# Shaping a minibinder against a bacterial dUTPase

A surface of short strands and loops, with oily side chains lying among polar and charged ones, poses a chemical problem: a binder must cover the nonpolar patches while giving every polar group it buries a partner to replace water. The surface here belongs to deoxyuridine 5'-triphosphate nucleotidohydrolase (dUTPase) from Pseudomonadota. Every structure and effect on binding described below is computed, not measured.

Target sequence: MTVPMTVQMKVLNERIRELGLPSYGSDKAAGLDLRACLEEPVSVAPGQTVMVPTGIALHIDDPDYAGFIYARSGLGAKTGLVPGNLVGVIDADYQGEVMVAAWNRNRPDAQPVTINPGDRIAQMVIGRVQRIVLEEVNAFETSVRGVGGFGSTGVA

Starting 64-residue minibinder: SPTVFIMDRDADPNDEAAARRYLAQLRAFLKYHGIPADHDNAERILGGFGNPGMSERVLELFAQ

Modelled complex:
Amino acid sequence: MTVPMTVQMKVLNERIRELGLPSYGSDKAAGLDLRACLEEPVSVAPGQTVMVPTGIALHIDDPDYAGFIYARSGLGAKTGLVPGNLVGVIDADYQGEVMVAAWNRNRPDAQPVTINPGDRIAQMVIGRVQRIVLEEVNAFETSVRGVGGFGSTGVA
Amino acid sequence: SPTVFIMDRDADPNDEAAARRYLAQLRAFLKYHGIPADHDNAERILGGFGNPGMSERVLELFAQ
Repeated sequence: MTVPMTVQMKVLNERIRELGLPSYGSDKAAGLDLRACLEEPVSVAPGQTVMVPTGIALHIDDPDYAGFIYARSGLGAKTGLVPGNLVGVIDADYQGEVMVAAWNRNRPDAQPVTINPGDRIAQMVIGRVQRIVLEEVNAFETSVRGVGGFGSTGVA
Repeated sequence: SPTVFIMDRDADPNDEAAARRYLAQLRAFLKYHGIPADHDNAERILGGFGNPGMSERVLELFAQ
């Protein structure tokens, strides 16, 4: 079991303290809940995307890690709100405010979705990433997958 | 409200009035949140909206 890594956080808007700083929803939750740092409710009509501030900035710093912003489990199915960019990536050197693009993907005749101050609008997972160097080749070496598998020979 | 930036995913990039309204909204959003009004920040924010045509148009106007 590894010790949790430390990530620096700045509070950019004091309102988020009362609304709720990012936190894990349970002892084994994979992601930190991110909450809408809003002064008042925002109505998002079908087909609209809204950029929602979280009131905080993070500095991961360690290039072996990145932040990944995902939809909260079940929120999209329940309300039709999904991340507008599907999955957000927070690079280790990004120090700006964490923001969530929220898209109301419901049909045009659906009701608007309201985002209230403090609503949990996304989750962020810190994940290990591996940087690579590409080596261009013309062919791959034959693999041991056998003759029946896709890509088993690796040669045309 | 300048606290949020809202864009329709199917907004027509050729709708000049809409593009200019989005530009004004973007500038107010950047100012309210203390985000430097430079090309990289504008592009990053506009990239989250799933309307690359309008995002490109707004970004073009932003650069003027």

Each variant is made from the running best and compared with it. The starting design, which the model cannot place on the target with confidence, fills that role first.

## The binder's strand and first helix

F5->H, in the binder's strand, makes computed binding go down. A more polar ring replaces phenylalanine, but neither design has a reliable pose, so no contact explains the drop.

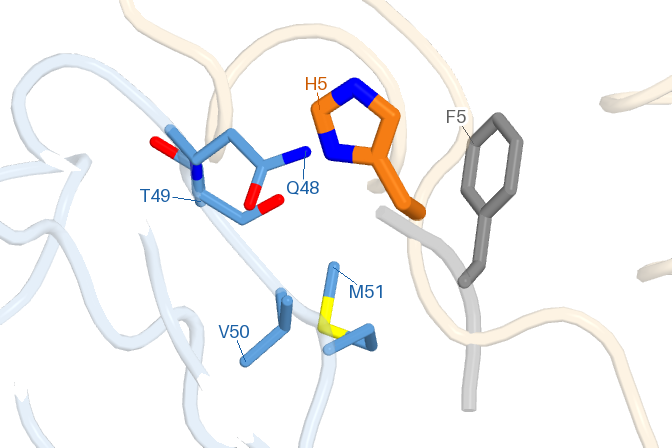
F5->H near target Q48, T49, V50 and M51, with the old side chain gray, the new one orange and target residues blue. Here and below, any dashes link polar atoms that lie close in one sampled model; the description keeps to bonds found in a majority of the models.

D8->E, further along the strand, leaves predicted binding about the same. The longer acid is modelled lying against target Q48 and hydrogen bonding to it, but this brings no clear advantage and D8 stays.

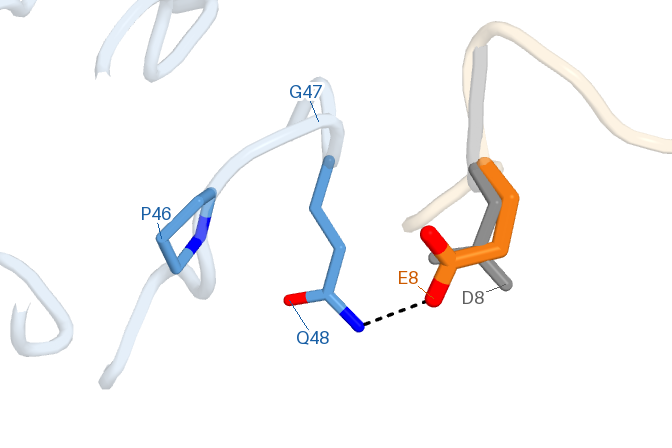
D8->E beside target P46, G47 and Q48.

I6->E is disfavored by the calculation. It puts a charge in place of a hydrophobic side chain that is well suited to strands. The pose remains uncertain, so the cost could lie in either the fold or the interface.

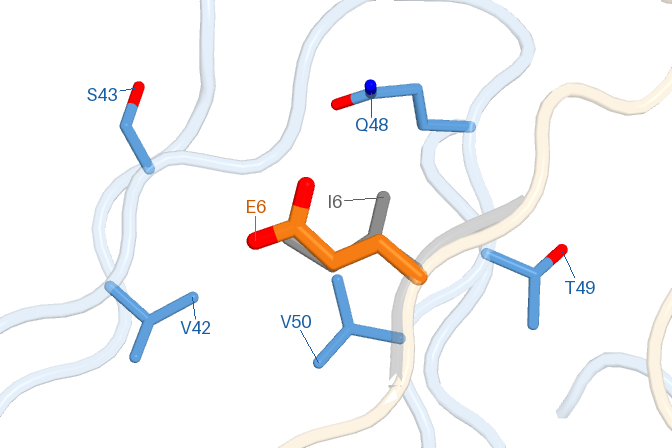
I6->E with target V42, S43, Q48, T49 and V50.

With F29->Y, in the first helix, predicted binding is weaker. The swap adds only a hydroxyl, and without a dependable pose its effect cannot be traced to a target residue.

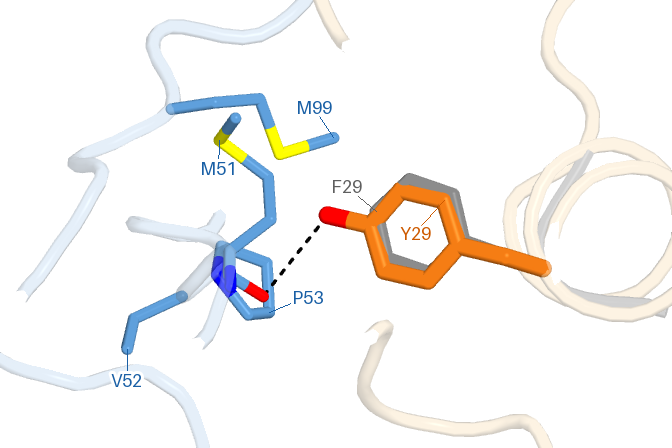
F29->Y near target M51, V52, P53 and M99.

M7->H, back in the strand, is less likely to bind, by the model. A polar ring replaces a flexible nonpolar chain, and the placement is again too uncertain to show why that hurts. The starting design remains the running best.

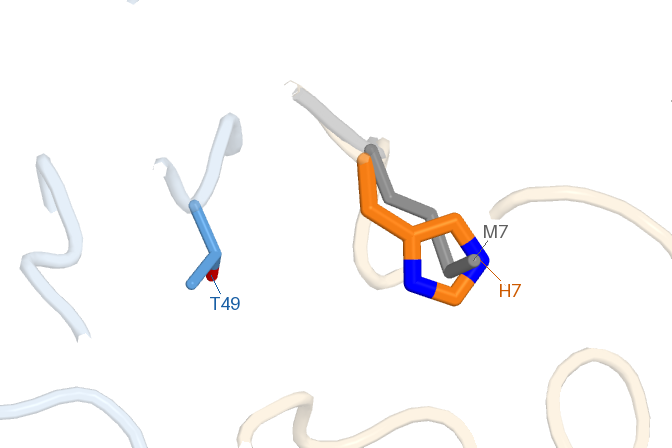
M7->H beside target T49.

## The amino-terminal loop and strand

T3->E makes computed binding go up sharply. The binder now has a credible pose, in which E3, in the loop before its strand, forms a salt bridge with target R15. E3 also rests against target L38 and E39 and hydrogen bonds to the backbone of E39. Glutamate's reach and charge probably anchor this end of the binder, despite the like charge on E39 nearby. This variant becomes the running best.

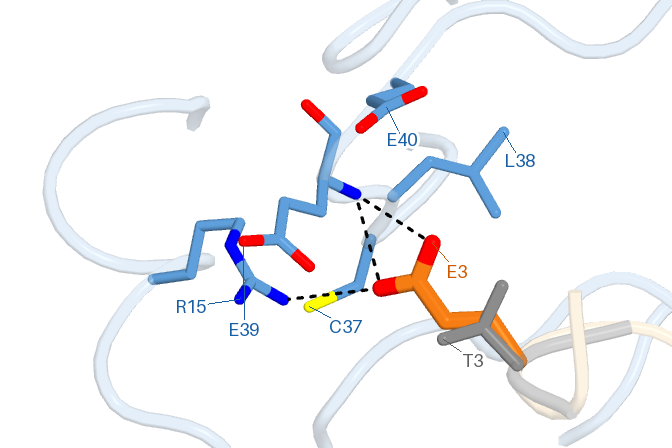
T3->E among target R15, C37, L38, E39 and E40.

F5->M is strongly favored by the calculation and is carried forward too. Both residues make the same backbone-to-backbone hydrogen bond with target M51, while binder F49, in the second helix, gains a backbone hydrogen bond to target T49. The effect therefore looks indirect: a slim, flexible methionine may let strand and helix settle better than a ring does.

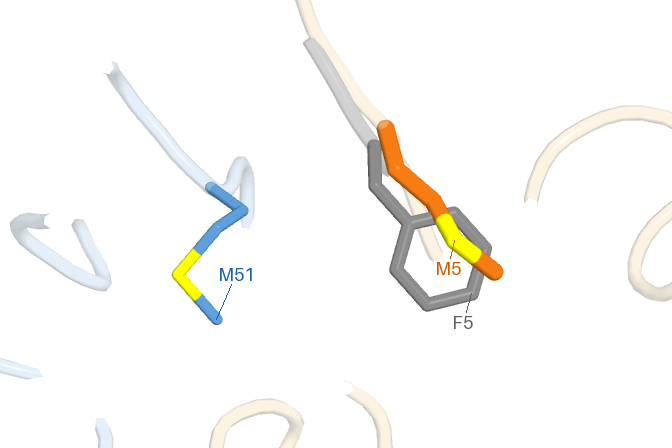
F5->M beside target M51.

With I6->Y + R9->W + I45->F, predicted binding is much weaker. Y6 keeps isoleucine's packing against target Q48 and V50 and adds a hydrogen bond to the backbone of S43. In the second helix, F45 lies against target M51 and M99, where I45 only grazed M51.

In the loop after the strand, W9 retains the backbone pairing with target G47 and packs against it, but loses arginine's contact with W103 and its hydrogen bond to the backbone of G84. Those losses, or crowding by three aromatic rings, may outweigh the gains, though no single swap can be blamed.

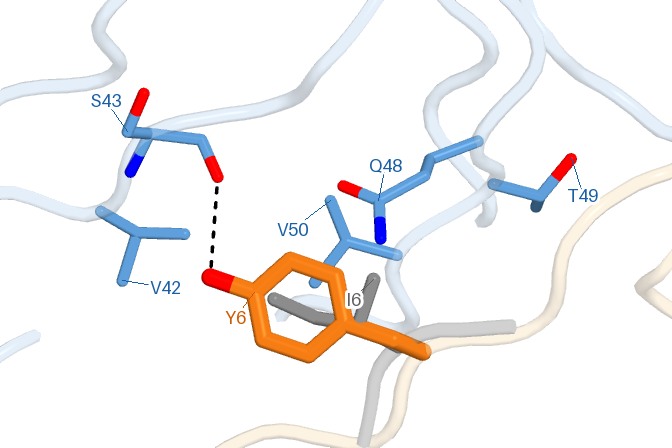
I6->Y with target V42, S43, Q48, T49 and V50.

Computed binding goes down with M5->I. The backbone hydrogen bond to target M51 survives, so the contacts offer no explanation. Since methionine also outperforms phenylalanine here, the position may prefer an unbranched, adaptable chain.

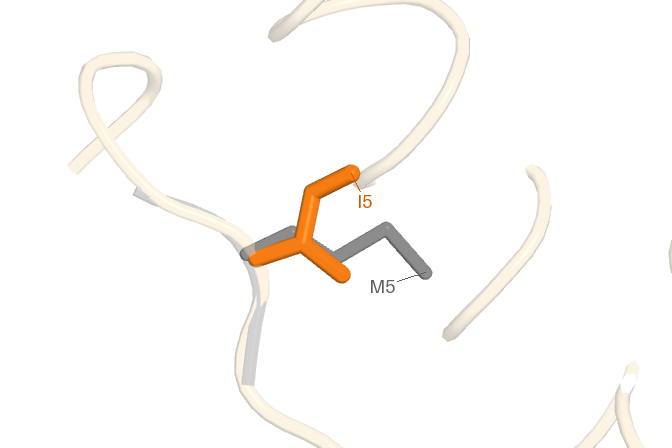
M5->I, with no target residue close enough to be drawn.

V4->M, in the loop beside E3, is far less likely to bind, by the model. Valine nestles against target V42 and V50. Methionine keeps both and reaches L38, but binder R9 loses its hydrogen bond to the backbone of target G84. The longer chain may nudge the whole strand out of its preferred seat.

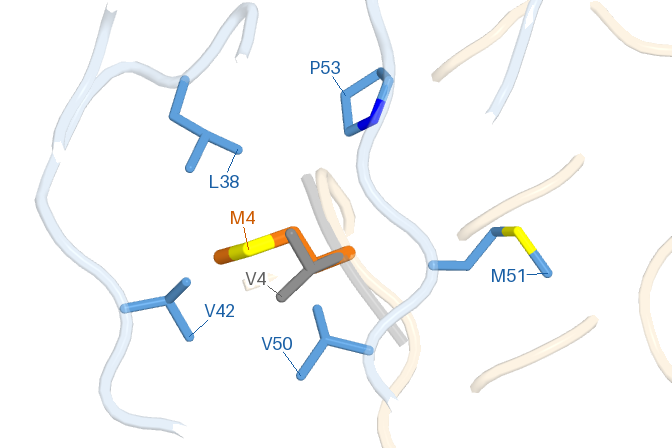
V4->M among target L38, V42, V50, M51 and P53.

I6->L + M7->R + R44->P is heavily disfavored, and the model can no longer place the binder reliably. In the running best, I6 packs against target Q48 and V50, M7 pairs its backbone with T49, and R44 lies against Y94. Proline could disrupt the second helix, and the other swaps could unsettle the strand, but their effects cannot be separated.

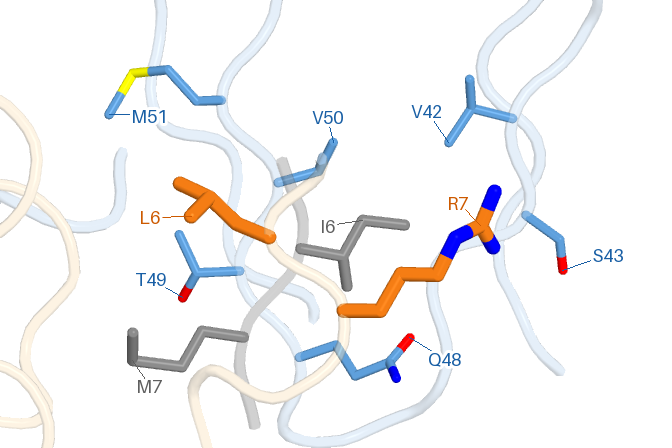
I6->L + M7->R, laid onto the earlier design's pose, with target V42, S43, Q48, T49, V50 and M51.

## The helices and the end of the strand

With F49->Y, predicted binding is weaker. Both rings cover target T49, V50 and M51, and the backbone hydrogen bond to T49 persists. The contacts do not account for the decline, although the hydroxyl may be costly to bury without a partner.

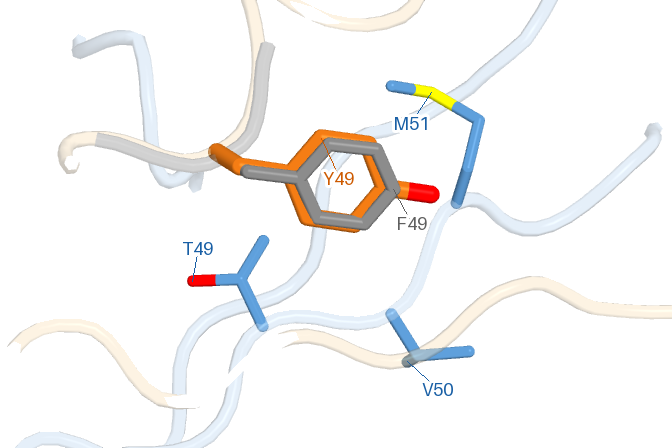
F49->Y against target T49, V50 and M51.

F49->M + S55->A + F62->L makes computed binding go up, and all three swaps enter the running best. M49 keeps the hydrogen bond to target T49 and the packing against T49 and M51, but gives up V50. Positions 55 and 62, in the third helix, have no lasting contact with the target before or after.

Better internal packing or helix stability could be responsible, and the credit belongs to the set. Binder R9 also loses its hydrogen bond to target G84, so that bond appears dispensable and is unlikely to explain the earlier drops alone.

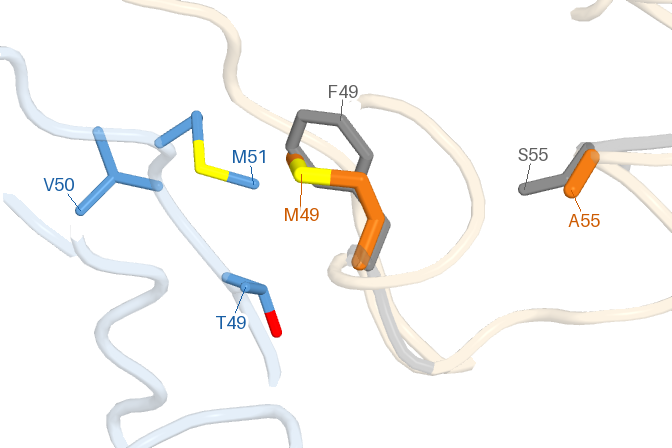
F49->M + S55->A, with target T49, V50 and M51.

F29->W is much less likely to bind, by the model. Phenylalanine spans target M51 and M99, whereas tryptophan touches only M99. The larger ring probably fits poorly between the first helix and these two methionines.

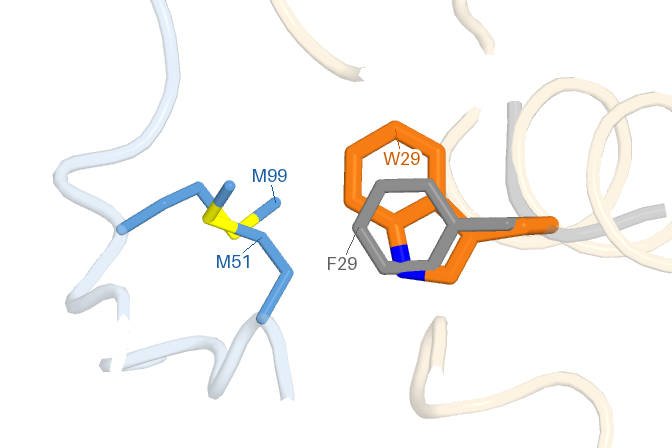
F29->W beside target M51 and M99.

F29->T also sends computed binding steeply down. The short, polar threonine keeps no steady contact with the target, leaving both methionines without this partner. Together with the tyrosine and tryptophan variants, this suggests a need for a nonpolar group of about phenylalanine's size.

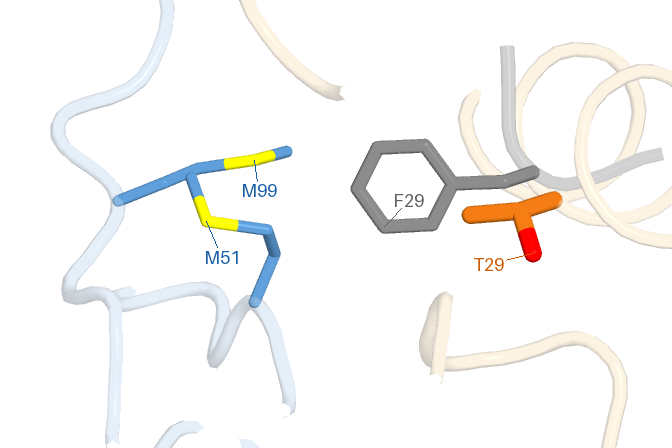
F29->T near target M51 and M99.

Under A18->E + M49->L + G53->A, predicted binding is essentially unchanged, and the swaps are not kept. Positions 18 and 53, in the first and third helices, have no steady target contact in either design. L49 keeps methionine's contacts and adds target V50, while binder F29 loses touch with M51. Leucine seems tolerated in this combination, and F29 probably contributes more than that one contact.

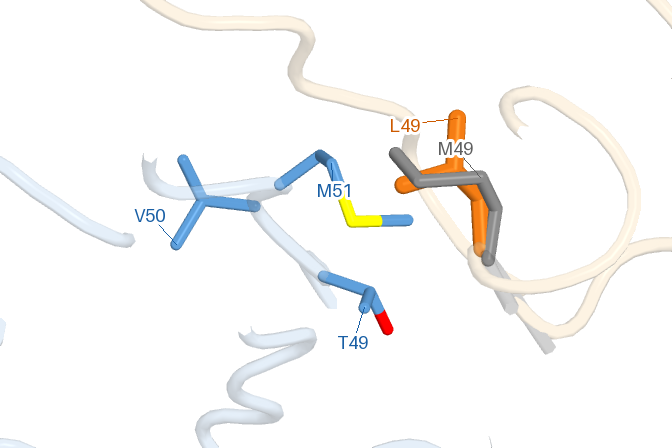
M49->L against target T49, V50 and M51.

D8->Y is neither favored nor disfavored by the calculation, so D8 stays. Aspartate's hydrogen bond to target Q48 gives way to packing by the ring against the same residue. As with glutamate earlier, the position appears permissive.

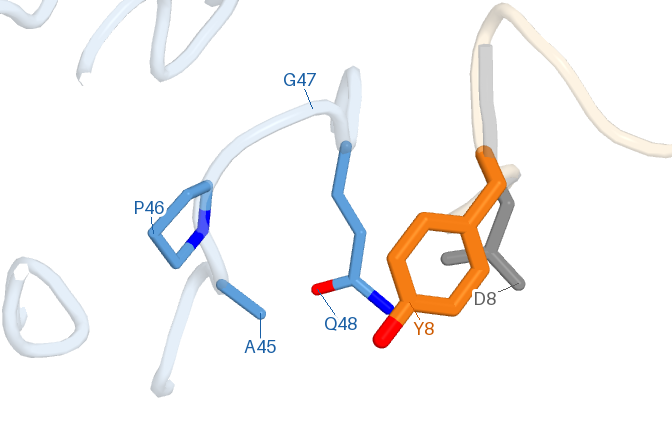
D8->Y with target A45, P46, G47 and Q48.

## The assembled interface

The best design overall carries T3->E + F5->M + F49->M + S55->A + F62->L. Its predicted binding is far stronger than that of the starting design, and its interface is modelled with confidence.

Final sequence: SPEVMIMDRDADPNDEAAARRYLAQLRAFLKYHGIPADHDNAERILGGMGNPGMAERVLELLAQ

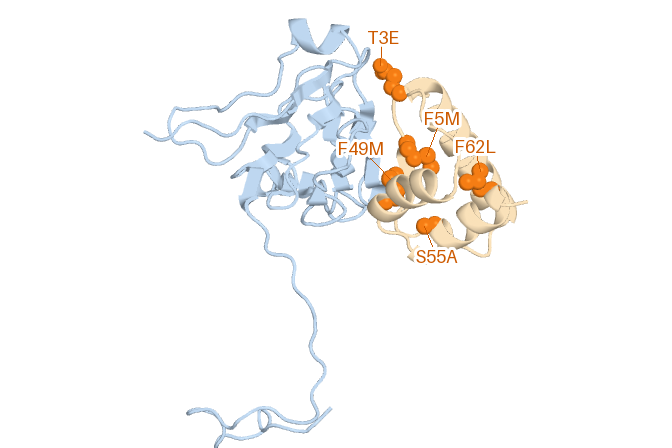
The final complex, with the target pale blue, the binder pale orange and side chains that differ from the start as orange spheres.

## What this target asks of a binder

The predictions favor a binder strand laid along the target's G47 to M51 stretch, with the backbones of binder M5, M7 and R9 hydrogen bonded to target M51, T49 and G47. At one end, they favor glutamate at position 3 to meet target R15. Compact valine at 4 covers target V42 and V50, isoleucine at 6 covers Q48 and V50, and flexible methionine is the preferred residue of those tried at 5. Position 8 accepts an acid or an aromatic ring beside target Q48.

From the helices, the calculation favors phenylalanine at 29 over target M51 and M99, and a nonpolar side chain such as methionine or leucine at 49. Binder H33, R44 and I45 complete the modelled interface, against target P53, E97 and M99, against Y94, and against M51, respectively, although none is tested alone.

The predictions argue against lengthening position 4 to methionine, rings or isoleucine at 5, glutamate at 6, histidine at 7, tyrosine at 49, and a larger or more polar residue at 29. Extra contacts are no guarantee of stronger predicted binding, and the fit of each side chain appears to matter more than how much it touches.